# Editing a minibinder against a bacterial HNH endonuclease motif protein

The target was a bacterial HNH endonuclease signature motif containing protein.

Target sequence: MPRKHNTDANGSEWTEITKLEIWYKAQPISGRPSNLWRRDCCGFAIRYTDFGNRDSMYGWEIDHIYPVAKGGNDNPRNLQPLNWKNNAQKGDSLTWNCPK

Starting minibinder sequence: SEQERFDELMLAIIDYLRAVELGEKDKKKKKEAKKIMKKEKKKIVKLAKKYLSPEEQAIVGFDPKLDDAKFEKVVKKGALILQKLYLKKFQ

Co-folded model of the target and the binder:
Amino acid sequence: MPRKHNTDANGSEWTEITKLEIWYKAQPISGRPSNLWRRDCCGFAIRYTDFGNRDSMYGWEIDHIYPVAKGGNDNPRNLQPLNWKNNAQKGDSLTWNCPK
Amino acid sequence: SEQERFDELMLAIIDYLRAVELGEKDKKKKKEAKKIMKKEKKKIVKLAKKYLSPEEQAIVGFDPKLDDAKFEKVVKKGALILQKLYLKKFQ
Repeated sequence: MPRKHNTDANGSEWTEITKLEIWYKAQPISGRPSNLWRRDCCGFAIRYTDFGNRDSMYGWEIDHIYPVAKGGNDNPRNLQPLNWKNNAQKGDSLTWNCPK
Repeated sequence: SEQERFDELMLAIIDYLRAVELGEKDKKKKKEAKKIMKKEKKKIVKLAKKYLSPEEQAIVGFDPKLDDAKFEKVVKKGALILQKLYLKKFQ
């Protein structure tokens, strides 16, 4: 069975401190509060309070850059914040690129 | 701006916590990690005094006299409290 999206390598929920740490990796948006609004690496807006919410256009998740399915771990260097649409598109791919 | 000052404090906390993790995971880097922790702890205390209200300072309790184990626990909890408070403040 595939591992549930937006979970650590063991399939557990991310801690609140990990969520906060990874949030600060995203890029601030000029003119918006950076503790609430940022952009993922593809430029998609994310909203801090929409973590794990796939019903929001600003929902975001913690992505394993090198996928867990391929041996990736929970080292913070291997973690990034992604809008859920980008995370879903990426999946377990090693060759995924941001949408145009 | 108040947002920029808040972010500066939060980034110092994050850098401190990353240094704690570095020293726990890599014995060769333990001395380097302790040096970074000492630097970032001083920064956290300084920025908290400068940027937080007296009430906020009392709530988070970023005390330089705490040992590293206690300071780590205090800043983890304080970071989450501050994020919650400042989400409301900036709305």

All structures and binding outcomes described here came from a prediction model, and none was measured.

## Round 1: Q3F/L80F

Q3F/L80F replaced binder Gln3, which lay against target Pro33 and hydrogen-bonded to Ser34, and binder Leu80, which rested on target Glu16 and Ile17. Per the model, the pair probably impaired recognition of the target severely, and the starting design remained the running best.

Phe3 met target Arg32 and Pro33 without the hydrogen bond, while Phe80 kept only Glu16. Either the missing bond or an ill-fitting ring at position 80 could have been responsible.

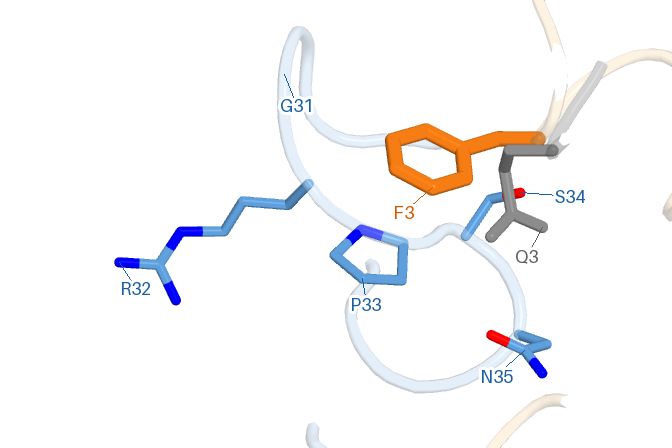
Q3F beside target Gly31 through Asn35, with the old side chain in gray, the new one in orange and target residues in blue. Here and below, any dashes link polar atoms that lie close in one sampled model; the text counts only contacts that most of the models share.

## Round 2: R18N/L80Y

R18N/L80Y changed binder Arg18, which formed a salt bridge with target Glu21 near the like-charged Lys25, and the leucine on target Glu16 and Ile17. In terms of predicted binding, the pair made the binder far inferior to the running best.

Asn18 hydrogen-bonded to target Glu21, Tyr80 only grazed Glu16, and binder Phe90 left target Asn35. Losing both charge pairing and close aliphatic packing plausibly outweighed any relief from repulsion.

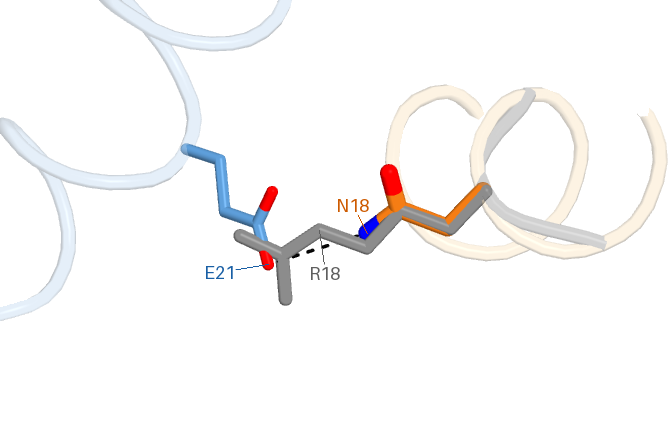
R18N beside target Glu21, with the old binder laid onto the new pose.

## Round 3: Q3L/D7V

Q3L/D7V replaced binder Gln3 and Asp7, both hydrogen-bonded to target Ser34. Asp7 also bonded to target Tyr24 and formed a salt bridge with Arg38. In our computational screen, the pair was predicted to weaken binding.

Leu3 touched target Pro33 and Asn35, Val7 kept only packing against Tyr24, and binder Phe6 and Phe90 lost their contacts. Nonpolar side chains probably could not substitute for this polar network.

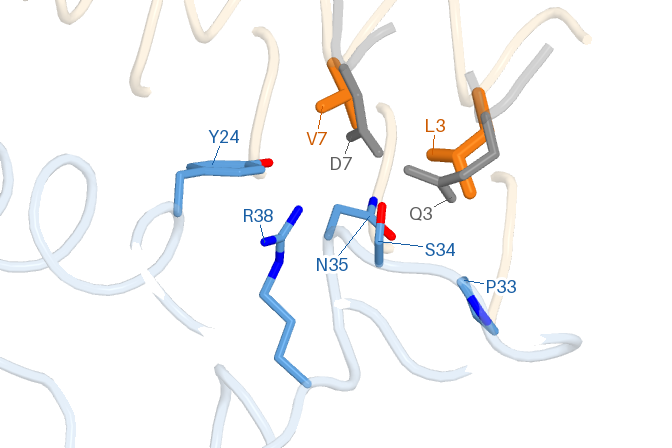
Q3L/D7V with target Tyr24, Pro33, Ser34, Asn35 and Arg38.

## Round 4: M10I/I14E

M10I/I14E altered binder Met10, which covered target Leu20 and Tyr24, and binder Ile14, which met target Glu21 and Tyr24. Per the model, these edits probably impaired recognition greatly.

The variant could not be placed reliably on the target, so its contacts were unknown. Glu14 may have been repelled by target Glu21, or Ile10 may have lacked methionine's reach.

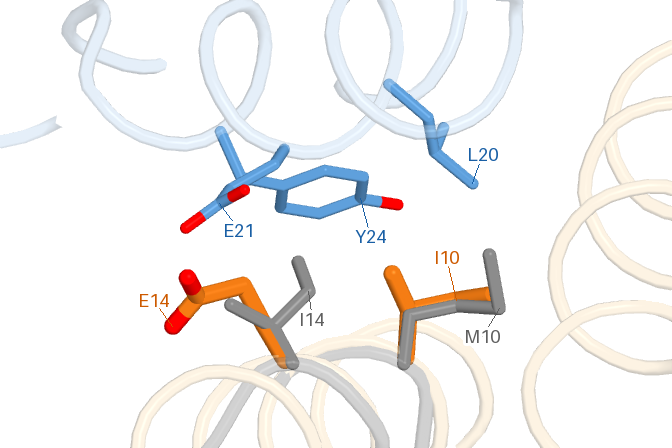
M10I/I14E laid onto the earlier design's pose, with target Leu20, Glu21 and Tyr24.

## Round 5: D7I/K76R

D7I/K76R replaced the aspartate linking target Tyr24, Ser34 and Arg38, along with binder Lys76, which leaned on target Ile17. In terms of modelled binding, the variant was presumably much inferior to the running best.

Ile7 only packed against target Tyr24, Arg76 scarcely reached Ile17, and binder Gln3 lost its bond to target Ser34. As in round 3, binder Gln83 gained a hydrogen bond to target Tyr24, which apparently did not make up for the lost polar contacts.

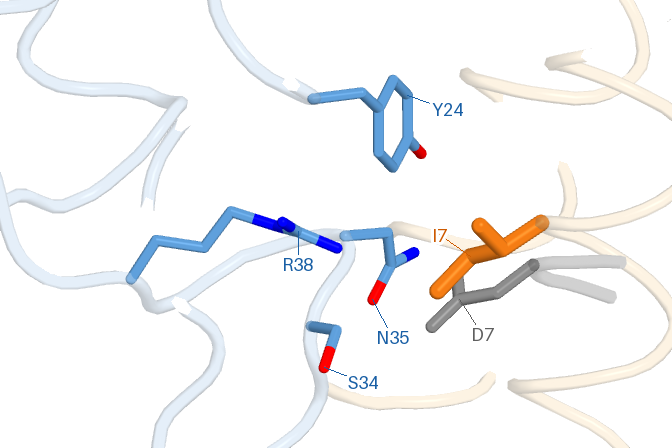
D7I with target Tyr24, Ser34, Asn35 and Arg38.

## Round 6: L11P/R18H

L11P/R18H changed binder Leu11, which sat on target Tyr24, and the arginine paired with target Glu21. Our computational screen predicted weaker binding.

Pro11 made no lasting contact, His18 only brushed target Glu21, and binder Asp7 lost its hold on target Tyr24 and Arg38. Proline lacks a backbone amide hydrogen and may have distorted the binder's first helix, a cost that extra packing by its fourth helix did not seem to offset.

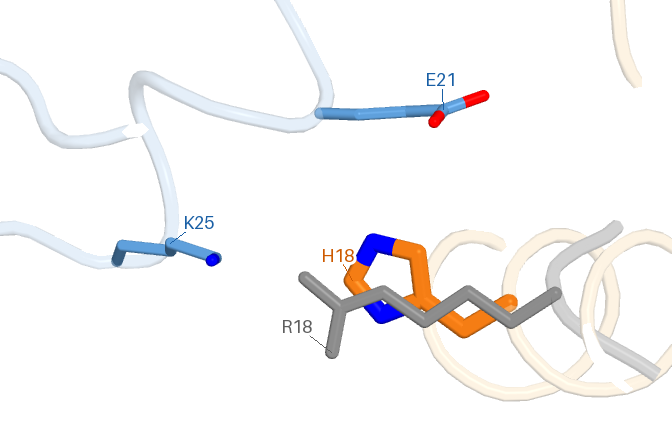
R18H with target Glu21 and Lys25.

## Round 7: K76W/Q83K

K76W/Q83K replaced the lysine on target Ile17 and binder Gln83, which packed against target Leu20 and Tyr48 and hydrogen-bonded to the Asn35 backbone. Per the model, recognition probably suffered badly.

Both new residues kept the old contacts, which therefore did little to explain the result. Elsewhere, binder Phe6 left target Asn35 and binder Leu80 left target Ile17. Tryptophan's bulk or a charge beside target Leu20 might have unsettled the fit.

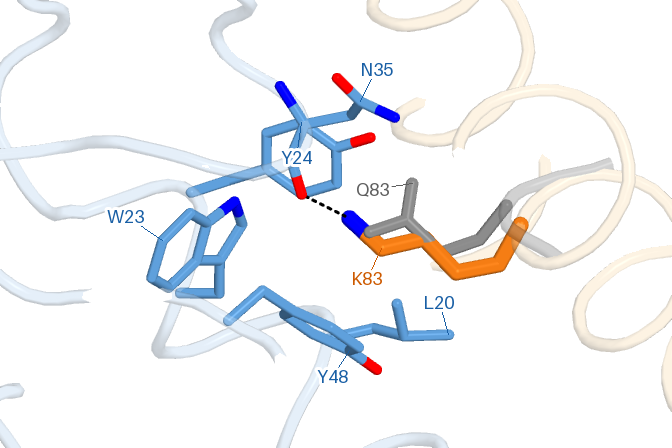
Q83K with target Leu20, Trp23, Tyr24, Asn35 and Tyr48.

## Round 8: F6L/L11K

F6L/L11K altered binder Phe6 and Leu11, which touched target Asn35 and Tyr24, respectively. In terms of predicted binding, the variant was about on par with the running best, and it was not carried forward.

Leu6 still reached target Asn35, but Lys11 found no stable partner. Binder Asp7 lost its salt bridge to target Arg38, while binder Leu80 gained packing on target Leu20. Neither that bridge nor the contact from position 11 seemed indispensable in this setting.

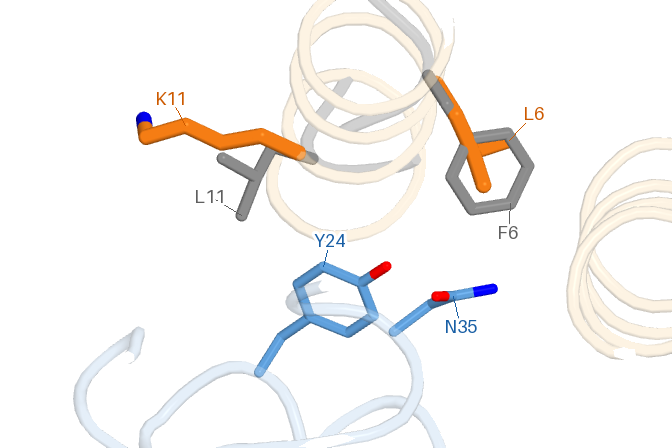
F6L/L11K with target Tyr24 and Asn35.

## Round 9: Q3H/F6D

Q3H/F6D changed the glutamine on target Pro33 and Ser34 and the phenylalanine on target Asn35. In our computational screen, these edits were predicted to weaken binding.

His3 retained only target Pro33, Asp6 hardly met Asn35, and binder Asp7 came away from target Tyr24. The lost Ser34 bond, or a new negative charge next to Asp7, may have disturbed the polar network.

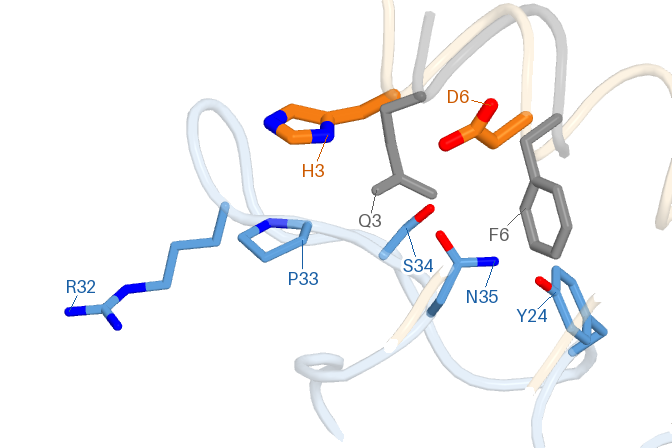
Q3H/F6D with target Tyr24 and Arg32 through Asn35.

## Round 10: F6M/L80Y

F6M/L80Y replaced the ring against target Asn35 and the leucine against target Glu16 and Ile17. Per the model, the pair probably caused a large loss of recognition.

Neither Met6 nor Tyr80 held a consistent target contact, and binder Phe90 left target Asn35. Together with rounds 1 and 2, this suggested that aromatic rings fitted poorly at position 80, although none was tested alone.

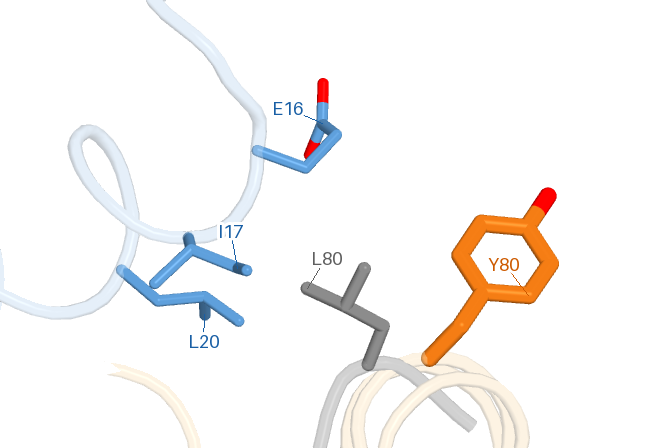
L80Y with target Glu16, Ile17 and Leu20.

## Round 11: L17I/L87N

L17I/L87N altered binder Leu17, which touched target Ile17, and binder Leu87, which nestled among target Asn35, Leu36 and Tyr48. In terms of computed binding, the result was far inferior to the running best.

The binder's new isoleucine kept its contact, whereas Asn87 exchanged leucine's packing for a hydrogen bond to target Asn35. Binder Gln3 also lost its bond to target Ser34. The loss of hydrophobic cover at position 87 seemed the likelier cause.

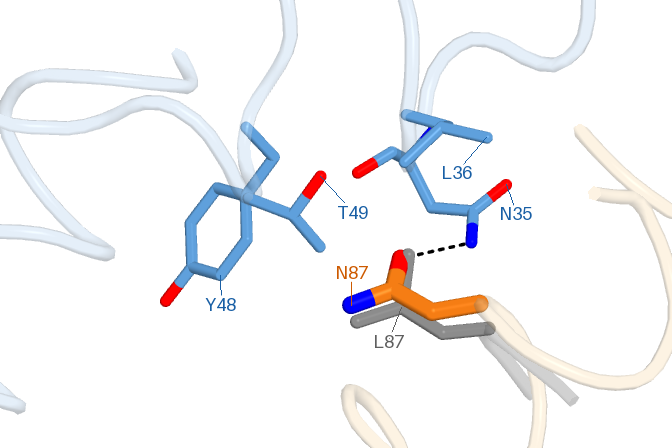
L87N with target Asn35, Leu36, Tyr48 and Thr49.

## Round 12: L80I/Y86R

L80I/Y86R changed the leucine on target Glu16 and Ile17, and binder Tyr86, whose backbone hydrogen-bonded to target Asn35. In our computational screen, the pair was predicted to strengthen binding, and both edits entered the running best.

Ile80 kept leucine's partners, Arg86 only skimmed target Asn35, and binder Phe6 lost its contact there. These contacts did not explain the gain. Isoleucine may have fitted the target helix more snugly, but neither edit could be credited separately.

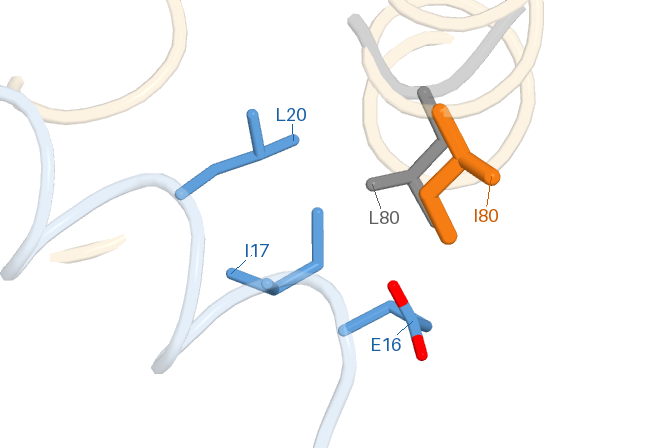
L80I with target Glu16, Ile17 and Leu20.

## Round 13: I14R/F90W

I14R/F90W replaced binder Ile14, which in the new running best touched target Glu21, and binder Phe90, which lay on target Pro33 and Leu36. Per the model, the pair probably impaired recognition.

Arg14 packed against target Glu21 without forming a salt bridge, and Trp90 kept only Pro33. The larger side chains may have been harder to accommodate while offering nothing new.

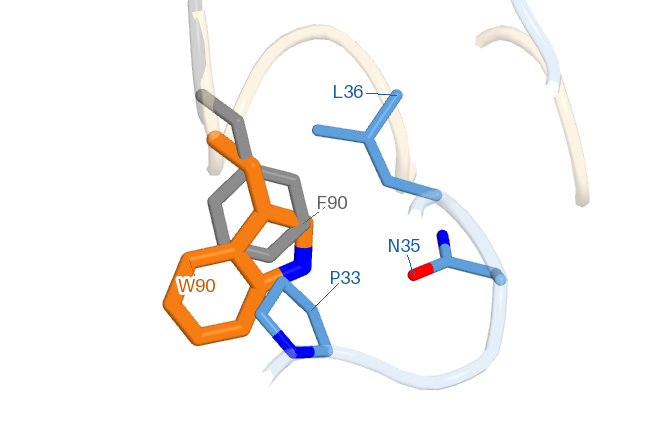
F90W with target Pro33, Asn35 and Leu36.

## Round 14: L11K/R86N

L11K/R86N changed the leucine on target Tyr24 and the arginine at the edge of target Asn35. In terms of predicted binding, these edits presumably left the binder inferior to the running best.

Lys11 stayed on target Tyr24 and Asn86 hydrogen-bonded to Asn35, but binder Gln3 lost its bond to target Ser34. Since L11K had been tolerated in round 8, removing Arg86 may have mattered, though the background and companion edit differed.

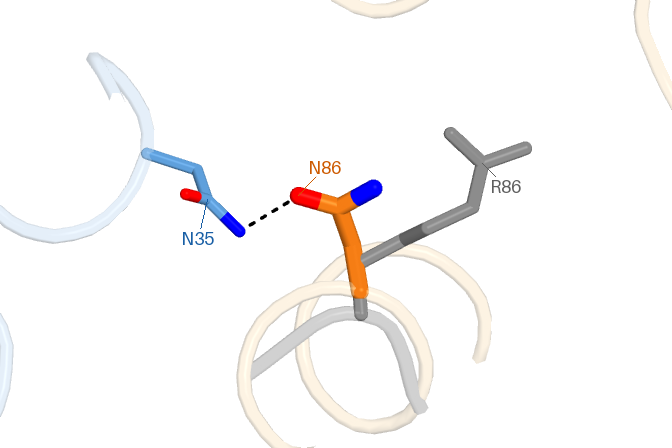
R86N with target Asn35.

## Round 15: L11G/I80R

L11G/I80R replaced the leucine on target Tyr24 and the isoleucine on target Glu16 and Ile17. Our computational screen predicted much weaker binding.

Gly11 had no persistent contact, and Arg80 touched only target Glu16, with no salt bridge. Glycine may have loosened the binder's first helix, and position 80 again appeared to prefer a compact aliphatic side chain.

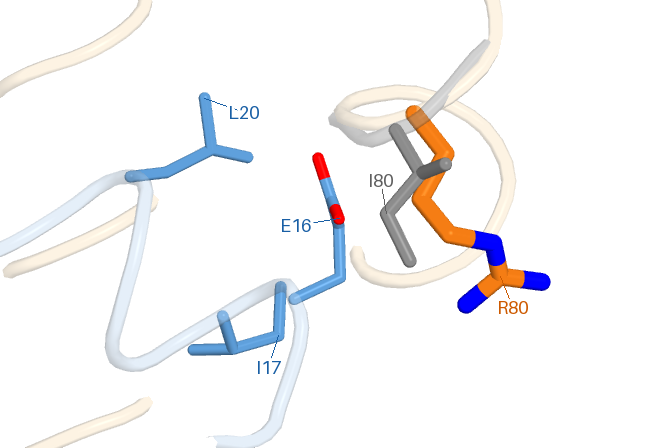
I80R with target Glu16, Ile17 and Leu20.

## Round 16: L11M/K76Y

L11M/K76Y altered binder Leu11 and Lys76, which rested on target Tyr24 and Ile17, respectively. Per the model, recognition was probably impaired.

Met11 and Tyr76 kept the same partners, so the contacts offered no explanation. Like arginine and tryptophan before it, tyrosine may have been too bulky at position 76.

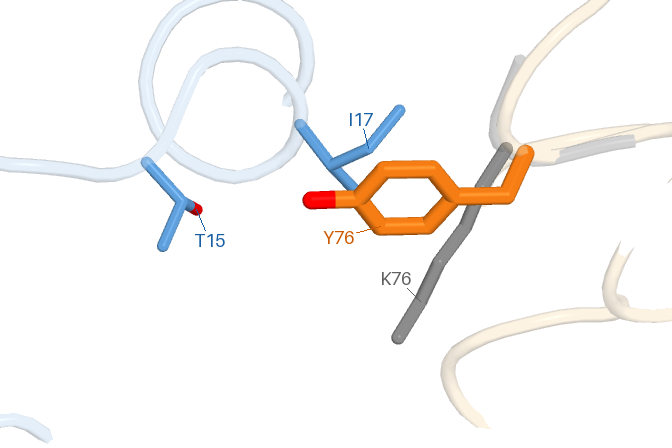
K76Y with target Thr15 and Ile17.

## Round 17: L17A/L22E

L17A/L22E changed binder Leu17, which touched target Ile17, and binder Leu22, which had no regular target contact. In terms of predicted binding, the pair made the binder superior to the running best, and both edits were kept.

Neither Ala17 nor Glu22 engaged the target steadily. Binder Ile80 left target Ile17, while binder Gln83 gained a further hydrogen bond to target Asn35. The smaller alanine may have let the helices settle differently, or glutamate may have suited the binder's surface; their effects were not separated.

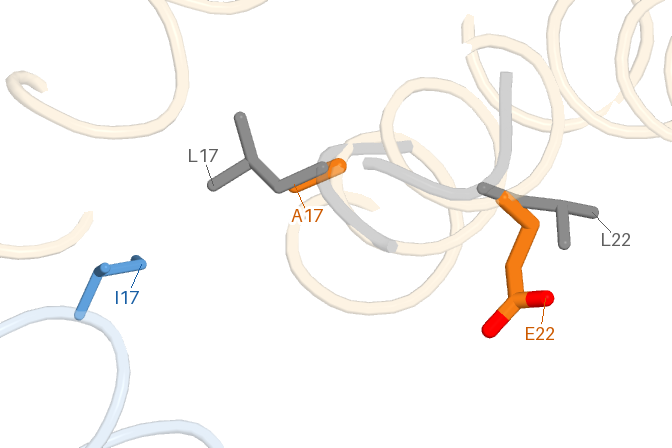
L17A/L22E with target Ile17.

## The final design

The best design overall carried L17A/L22E/L80I/Y86R. It was predicted to bind better than the starting design, and its interface was modelled with confidence.

Final sequence: SEQERFDELMLAIIDYARAVEEGEKDKKKKKEAKKIMKKEKKKIVKLAKKYLSPEEQAIVGFDPKLDDAKFEKVVKKGAIILQKLRLKKFQ

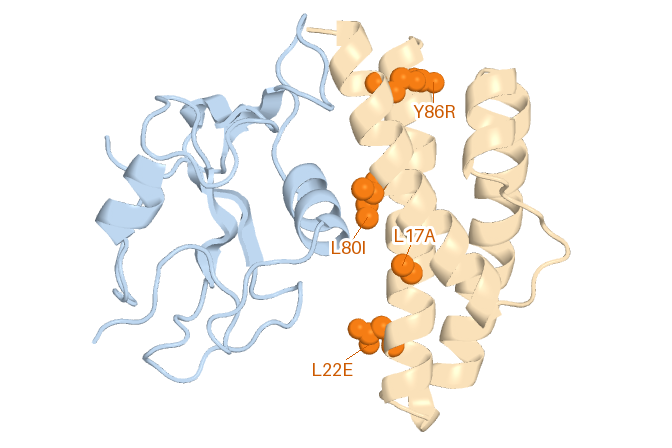
The whole final complex, with the target in pale blue, the binder in pale orange and side chains that differ from the start as orange spheres.

## What this target wanted from a binder

The predictions favored an interface carried by the binder's first and fourth helices. On the first, Gln3 and Asp7 supplied hydrogen bonds to target Ser34, with Asp7 also engaging Tyr24 and Arg38. The binder's hydrophobic Met10, Leu11 and Ile14 covered target Tyr24 and its neighbors, and its positively charged Arg18 paired with target Glu21.

On the fourth helix, they favored Lys76 against target Ile17, a compact aliphatic residue at 80 beside target Glu16, and neutral Gln83 bonding to target Asn35. Binder Leu87 provided hydrophobic packing on target Asn35, Leu36 and Tyr48, and binder Phe90 did so on target Pro33. Gains came from a conservative swap at 80 and edits at the margins of the interface.

Because edits always came in pairs, the changes to avoid were inferences. The predictions disfavored designs with aromatics or arginine at binder position 80, nonpolar residues at 3 or 7, charges at 14 or 83, bulkier residues at 76, asparagine at 87, or helix-breaking proline or glycine at 11.